# Designing a minibinder against a heme biosynthesis enzyme from Cytophagia

Target enzyme (possibly a single domain): MNTQRIEMLKKLVLEDPNDPFYPYALALEYLHTQRAEAMFILRDVMDKHSDYLPSYYQAGLLSIEFGQLEEGQAILEKGIALAQKQNDRKALNELQSLLENI

Starting minibinder: SRRRSRRERRRRRRRLTRALKARIEELSAKLNAVLSSSSSSGGRSKADEKEIRHLQIMLGLVMDAYLRSVAAQ

Modelled complex:
């Protein structure tokens, strides 16, 4: 966990609240040491930035790891639909692969 | 069983290390492309500056994960 990067990202979240990348990156910093905090942030990103595709992969994965398979599947299905709408074949394949491994 | 589990964990860690290295290479190439394109056009747009910032942050995150995966071996 990189404390300096976390503090920088917290500032960027406040300075540019319309850019979902900064809270997404902050969630990635918490993935391995504070998984509940990472999931909380990712849910907030999906709520406020429903078209921000990267959040769906990570939130879906974390839901499955928490044993919340129905929520994880629902998140991944939303990500798949979004990837199709955006014509993002790489993200579509990654999301589909994750859903198939449930 | 304990011996088999340790062997599988080592193989998983090596696969992760290779994936993280590949991701670093991909992000580095994207960053170099933006930097080269911006320099050539005689200035950097606000959109390019934001993309550069995003790529630099992501590279730091992935590099830290890569170093952790190497240290775990």
């Amino acid at each position: 966990m990189n404390t300096q990067r976390i503090e920088m990202l917290k500032k960027l979240v406040l300075e540019d609240p319309n850019d979902p990348f900064y809270p997404y990156a902050l969630a990635l910093e918490y993935l391995h040491t504070q998984r509940a905090e990472a999931m909380f942030i990712l849910r907030d990103v999906m709520d406020k930035h429903s078209d921000y595709l990267p959040s769906y992969y990570q939130a879906g994965l974390l839901s499955i790891e928490f044993g919340q398979l129905e929520e994880g599947q629902a998140i991944l299905e939303k990500g798949i639909a979004l990837a199709q709408k955006q014509n993002d074949r790489k993200a579509l394949n990654e999301l589909q692969s994750l859903l198939e491994n449930i | 069983s304990r011996r088999r589990s340790r062997r599988e964990r080592r193989r998983r860690r090596r696969r992760l290390t290779r994936a993280l290295k590949a991701r670093i290479e991909e992000l580095s190439a994207k960053l170099n492309a933006v930097l080269s394109s911006s320099s050539s056009s005689g200035g950097r747009s606000k959109a390019d500056e934001k993309e550069i910032r995003h790529l630099q942050i992501m590279l730091g995150l992935v590099m830290d994960a890569y170093l952790r995966s190497v240290a775990a071996q």

All structures and binding effects described here came from calculation rather than experiment.

## The second helix and the scaffold behind it

Mutant Arg53Val+Ile57Val+Leu61Pro showed a large loss in predicted affinity relative to its parent, the starting design. In the parent, Arg53 lay against the target's Leu12 and Tyr22 and hydrogen-bonded to that tyrosine. Ile57 nestled among the target's Met8, Leu9, Phe21 and Tyr22, and Leu61 against its Arg5, Ala25, Leu28 and Glu29. The mutant could not be placed reliably. Shorter side chains and a helix-breaking proline were all plausible causes.

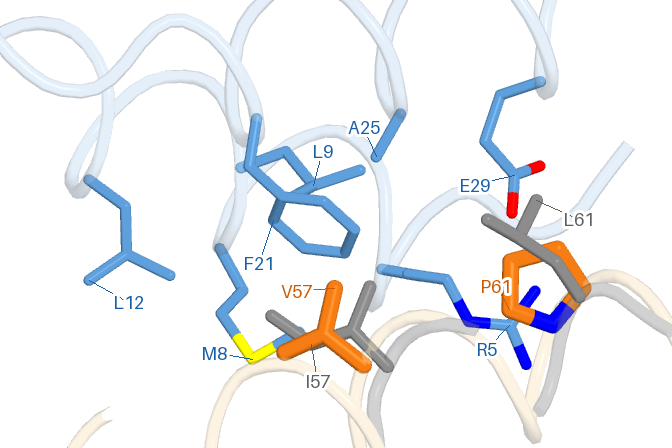
Ile57Val and Leu61Pro laid onto the parent's pose near the target's Arg5, Met8, Leu9 and Phe21, with old side chains gray, new ones orange and target residues blue. Throughout, dashed lines are the polar contacts of just the one model drawn; the text counts only contacts that most of the models share.

When Arg12Leu+Leu35Glu+Ser39Gly was introduced, predicted binding declined steeply. None of these binder residues, two in the first helix and one in the loop, had touched the target steadily, so contacts did not explain why the mutant lacked a dependable pose.

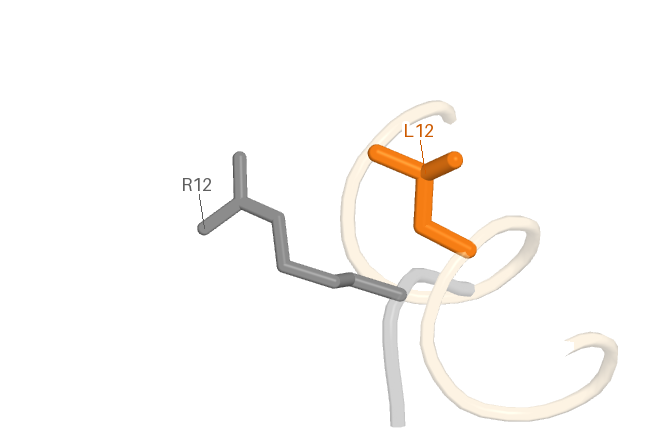
Arg12Leu, with no target residue close enough to draw.

Once Gly60Tyr was made, the modelled interaction was severely undermined. The backbone of the binder's Gly60 had hydrogen-bonded to the target's Arg5, whereas the mutant found no convincing binding position. Glycine allows a helix to approach closely, and a bulky ring may have prevented that.

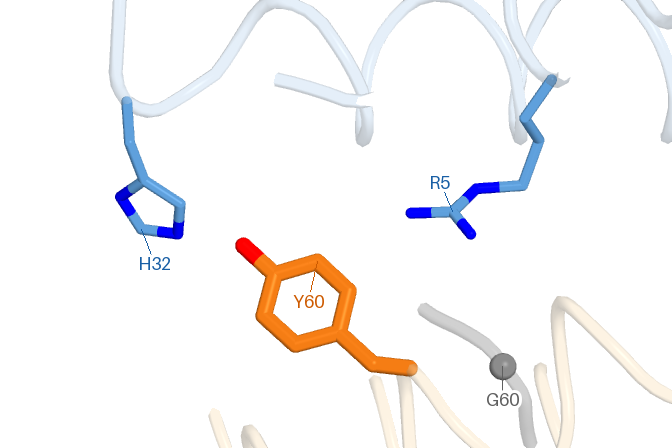
Gly60Tyr with the target's Arg5 and His32.

Following Leu16Val, predicted binding was enhanced, and this mutant became the parent. Neither side chain at this first-helix position made steady contact with the target, so any benefit was presumably indirect, perhaps through the binder's own packing.

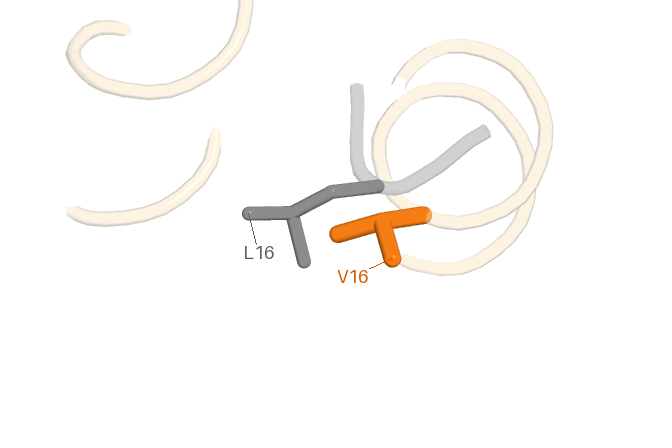
Leu16Val, with no target residue within drawing range.

## Charged and polar positions

The prediction for Glu26Tyr+Leu61Ile+Asp64Gly was that binding stayed about the same, and the parent was kept. Ile61 reached the same target residues as leucine had. Two salt bridges disappeared, from the binder's Glu26 to the target's Lys90 and from its Asp64 to the target's Arg5. Removing Asp64 also took a negative charge away from the target's Glu29, which may have offset the loss.

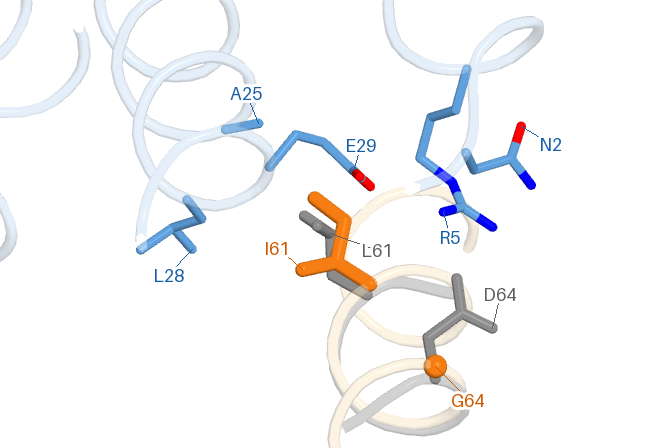
Leu61Ile and Asp64Gly with the target's Asn2, Arg5, Ala25, Leu28 and Glu29.

The Arg4Leu mutant was expected to bind far less tightly than the parent. This replacement removed a positive charge near the start of the first helix, but neither residue engaged the target steadily, and the contacts offered no explanation.

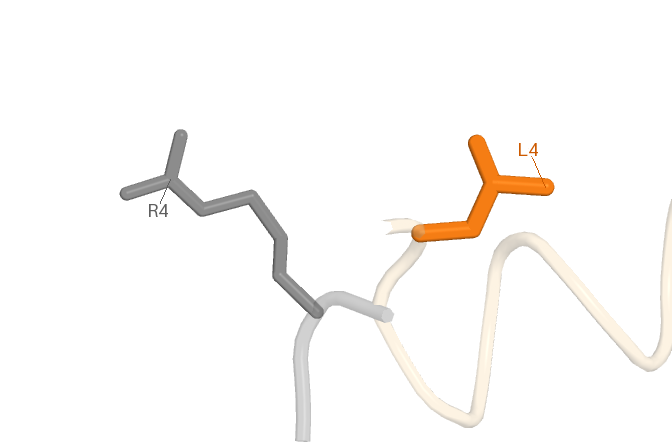
Arg4Leu, with the parent laid onto the mutant's pose and no target residue near enough to draw.

Mutant Arg12Leu, now tested singly, gave a large loss in computed affinity. Although the binder's Arg12 had no steady target partner, replacing it was enough to leave the pose uncertain. As at position 4, leucine in place of arginine may have disturbed the helix's charge or solvent-facing surface.

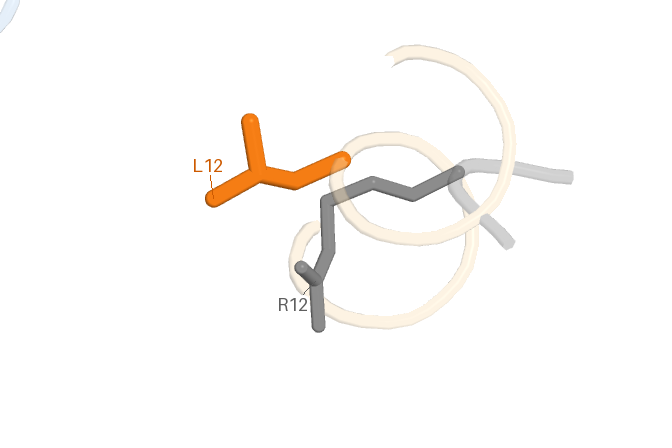
Arg12Leu, shown without target residues because none is close enough.

When Arg53His+Gly60Gln+Asp64His was introduced, modelled binding fell sharply. The binder adopted another pose, in which His53 had lost arginine's contacts with the target's Leu12 and Tyr22. Gln60 only grazed the target's Arg5, as Gly60 did in this parent, and His64 brushed that arginine without a salt bridge. No single replacement could be blamed.

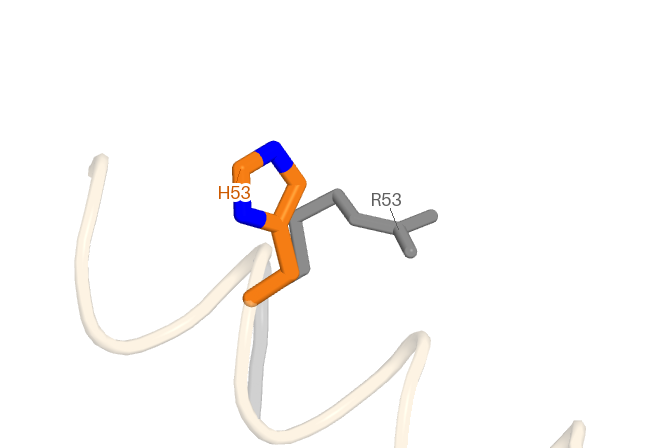
Arg53His, with the parent laid onto the mutant's pose and no target residue in range.

Once Glu26Asp was made, the predicted interaction was roughly preserved, and the parent remained. Aspartate kept the charge but, one carbon shorter, made only glancing contact with the target's Lys90. Together with the earlier tyrosine mutant, this suggested that the salt bridge contributed little.

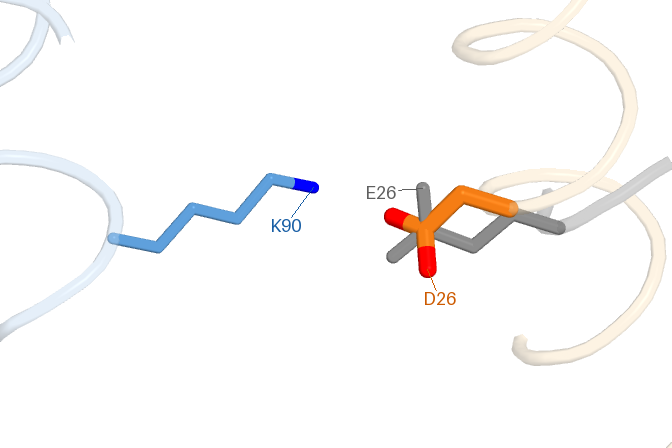
Glu26Asp with the target's Lys90.

## Side chains along the second helix

Following Ile57Phe+Leu61Phe+Arg68Ile, predicted binding was reduced. The pose changed, and none of the new residues held a steady contact. Lost were the packing of Ile57 and Leu61 and a light touch between the binder's Arg68 and the target's His32. The rigid rings may have fitted poorly where aliphatic side chains had sat, though their effect was not isolated.

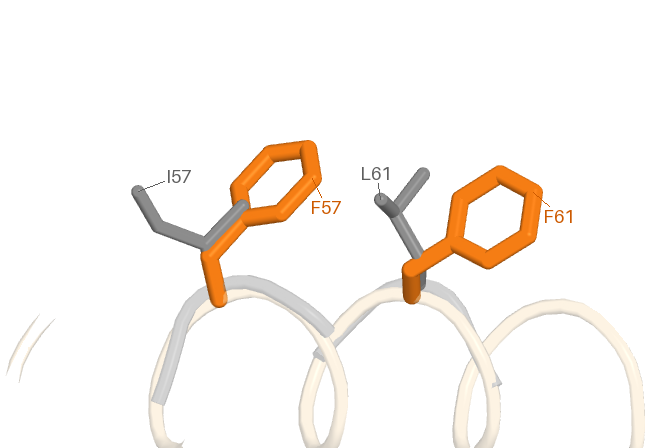
Ile57Phe and Leu61Phe, with the parent laid onto the mutant's pose and no target residue close enough to show.

The prediction for Arg53Lys was that it weakened binding greatly. No trustworthy pose remained to compare with arginine's contacts at the target's Leu12 and Tyr22. Since lysine kept the positive charge, the likelier requirement was arginine's reach and its flat guanidinium group, which can both lie against tyrosine and hydrogen-bond to it.

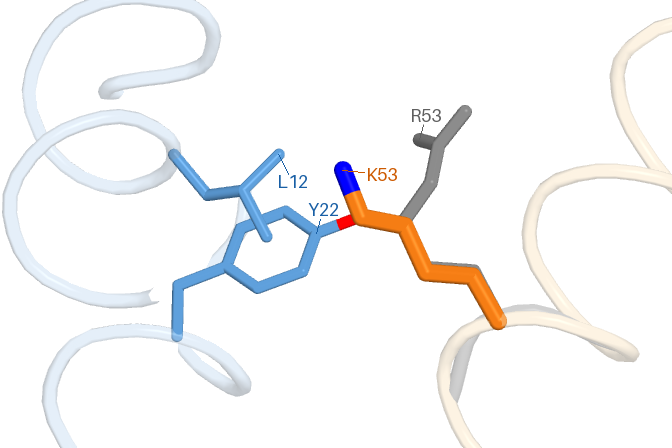
Arg53Lys laid onto the parent's pose, with the target's Leu12 and Tyr22.

The Leu61Gly mutant was expected to bind about as well as the parent, which was retained. Glycine gave up all of leucine's contacts with the target's Arg5, Ala25, Leu28 and Glu29, and the binder settled differently. Leu61 therefore seemed more important to this particular pose than to predicted affinity.

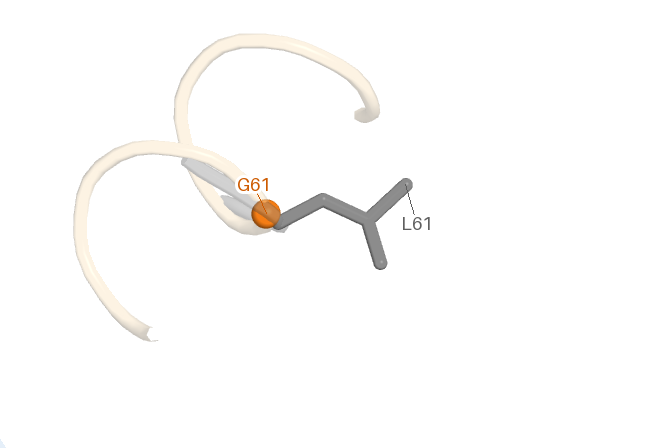
Leu61Gly, with the parent laid onto the mutant's pose and no target residue within range.

Mutant Met58Arg+Leu61Thr+Asp64Ser showed essentially no change in computed affinity and was not carried forward. The binder's Met58 had rested on the target's Phe21, Tyr24 and Leu28. In a new pose, neither Arg58 nor Thr61 made steady contact, while Ser64 hydrogen-bonded to the target's Arg5 in place of the salt bridge. The different arrangement may have compensated for the lost packing.

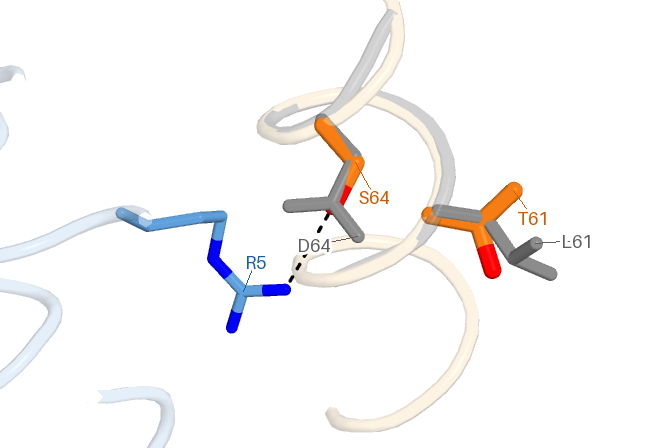
Leu61Thr and Asp64Ser near the target's Arg5, with the parent laid onto the mutant's pose.

When Arg68Leu was introduced, predicted binding declined heavily. Arginine, near the end of the second helix, had only skimmed the target's His32, and leucine made no steady contact. So faint a contact hardly accounted for the loss, but this was another exchange of arginine for leucine that fared badly.

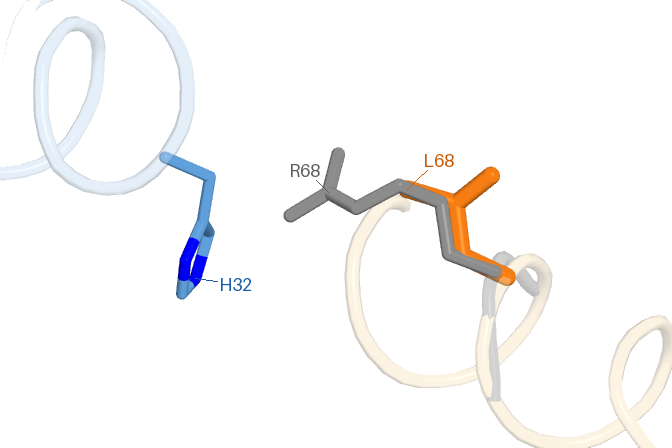
Arg68Leu with the target's His32.

## The supporting scaffold and the hydrophobic patch

Once Ala19Ile+Val34Ala+Ser40Pro was made, the modelled interaction was strengthened, and this mutant became the parent. These positions, two in the first helix and one in the loop, had no steady target contacts before or after. Alanine favors helices and proline stiffens loops, so a better-ordered binder was one possible explanation, but no replacement could be credited alone.

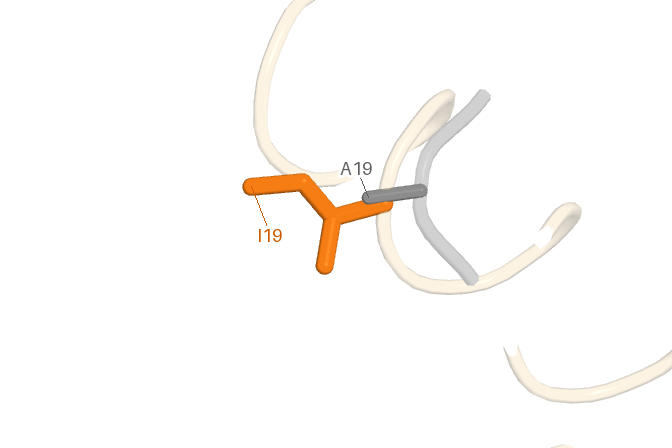
Ala19Ile, with no target residue near enough to show.

Following Arg15Ala+Ser45Thr+Asp48Gln, predicted binding was about unaltered, so the parent stood. These residues, in the binder's first helix, loop and second helix respectively, had no steady target partners in either form. Not every arginine was needed, at least in this combination.

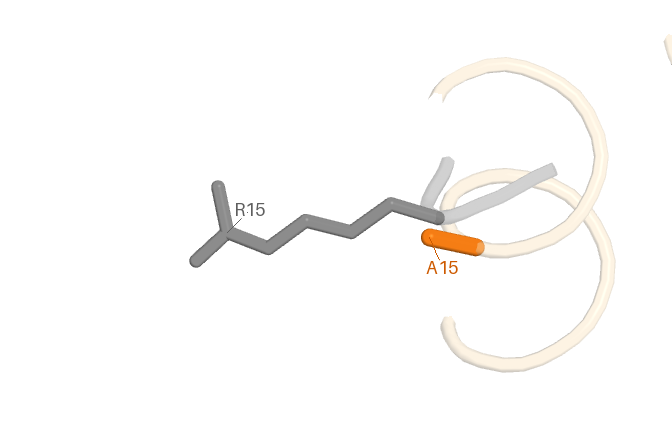
Arg15Ala, with no target residue in drawing range.

The prediction for Ile57Val was that it weakened binding substantially. Isoleucine had touched the target's Met8, Leu9, Phe21 and Tyr22, but valine kept only Phe21. One fewer carbon apparently left this hydrophobic patch underfilled, which may also have contributed to the first mutant's result.

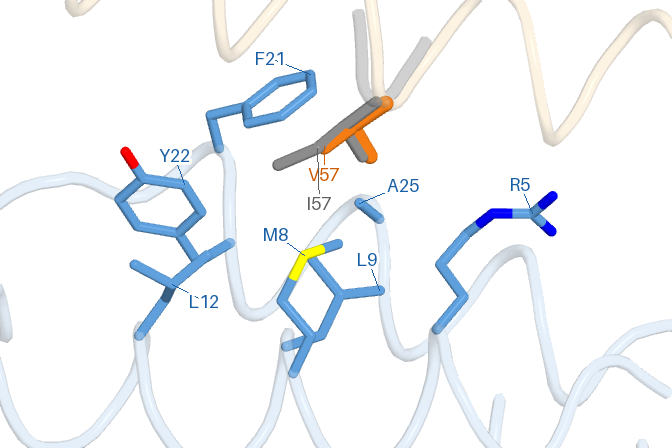
Ile57Val with the target's Arg5, Met8, Leu9, Leu12, Phe21, Tyr22 and Ala25.

## The whole interface

The best design carried Leu16Val+Ala19Ile+Val34Ala+Ser40Pro. It had a confidently modelled interface and was predicted to bind far better than the starting design, although none of its replacements contacted the target steadily.

Final minibinder: SRRRSRRERRRRRRRVTRILKARIEELSAKLNAALSSSSPSGGRSKADEKEIRHLQIMLGLVMDAYLRSVAAQ

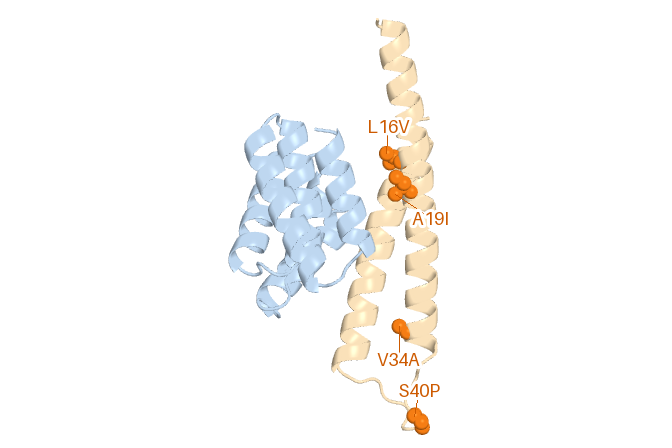
The final complex, with the target pale blue, the binder pale orange and side chains differing from the start as orange spheres.

The predictions favored a binder that presented its second helix to the target's patch around Phe21 and Tyr22. The clearest preferences were for isoleucine at binder position 57, large enough to reach the target's Met8 and Leu9, and arginine at 53, packed against and hydrogen-bonded to its Tyr22. Glycine was favored at 60. The binder's Lys50 formed salt bridges with the target's Asp16 and Asp19, and its His54 hydrogen-bonded to Asp19 while touching both aromatic rings, but neither was varied.

The binder's Met58 and Leu61 extended the hydrophobic contact, although mutants that lost their packing could reach similar predicted affinity in other poses. The salt bridges from binder positions 26 and 64 appeared dispensable.

The predictions argued against valine at 57, lysine at 53, tyrosine at 60 and leucine in place of the binder's Arg4, Arg12 or Arg68. From combined replacements only, they also cautioned against proline at 61 and phenylalanine at 57 and 61. They favored keeping the central contacts intact while adjusting the first helix and loop that supported them.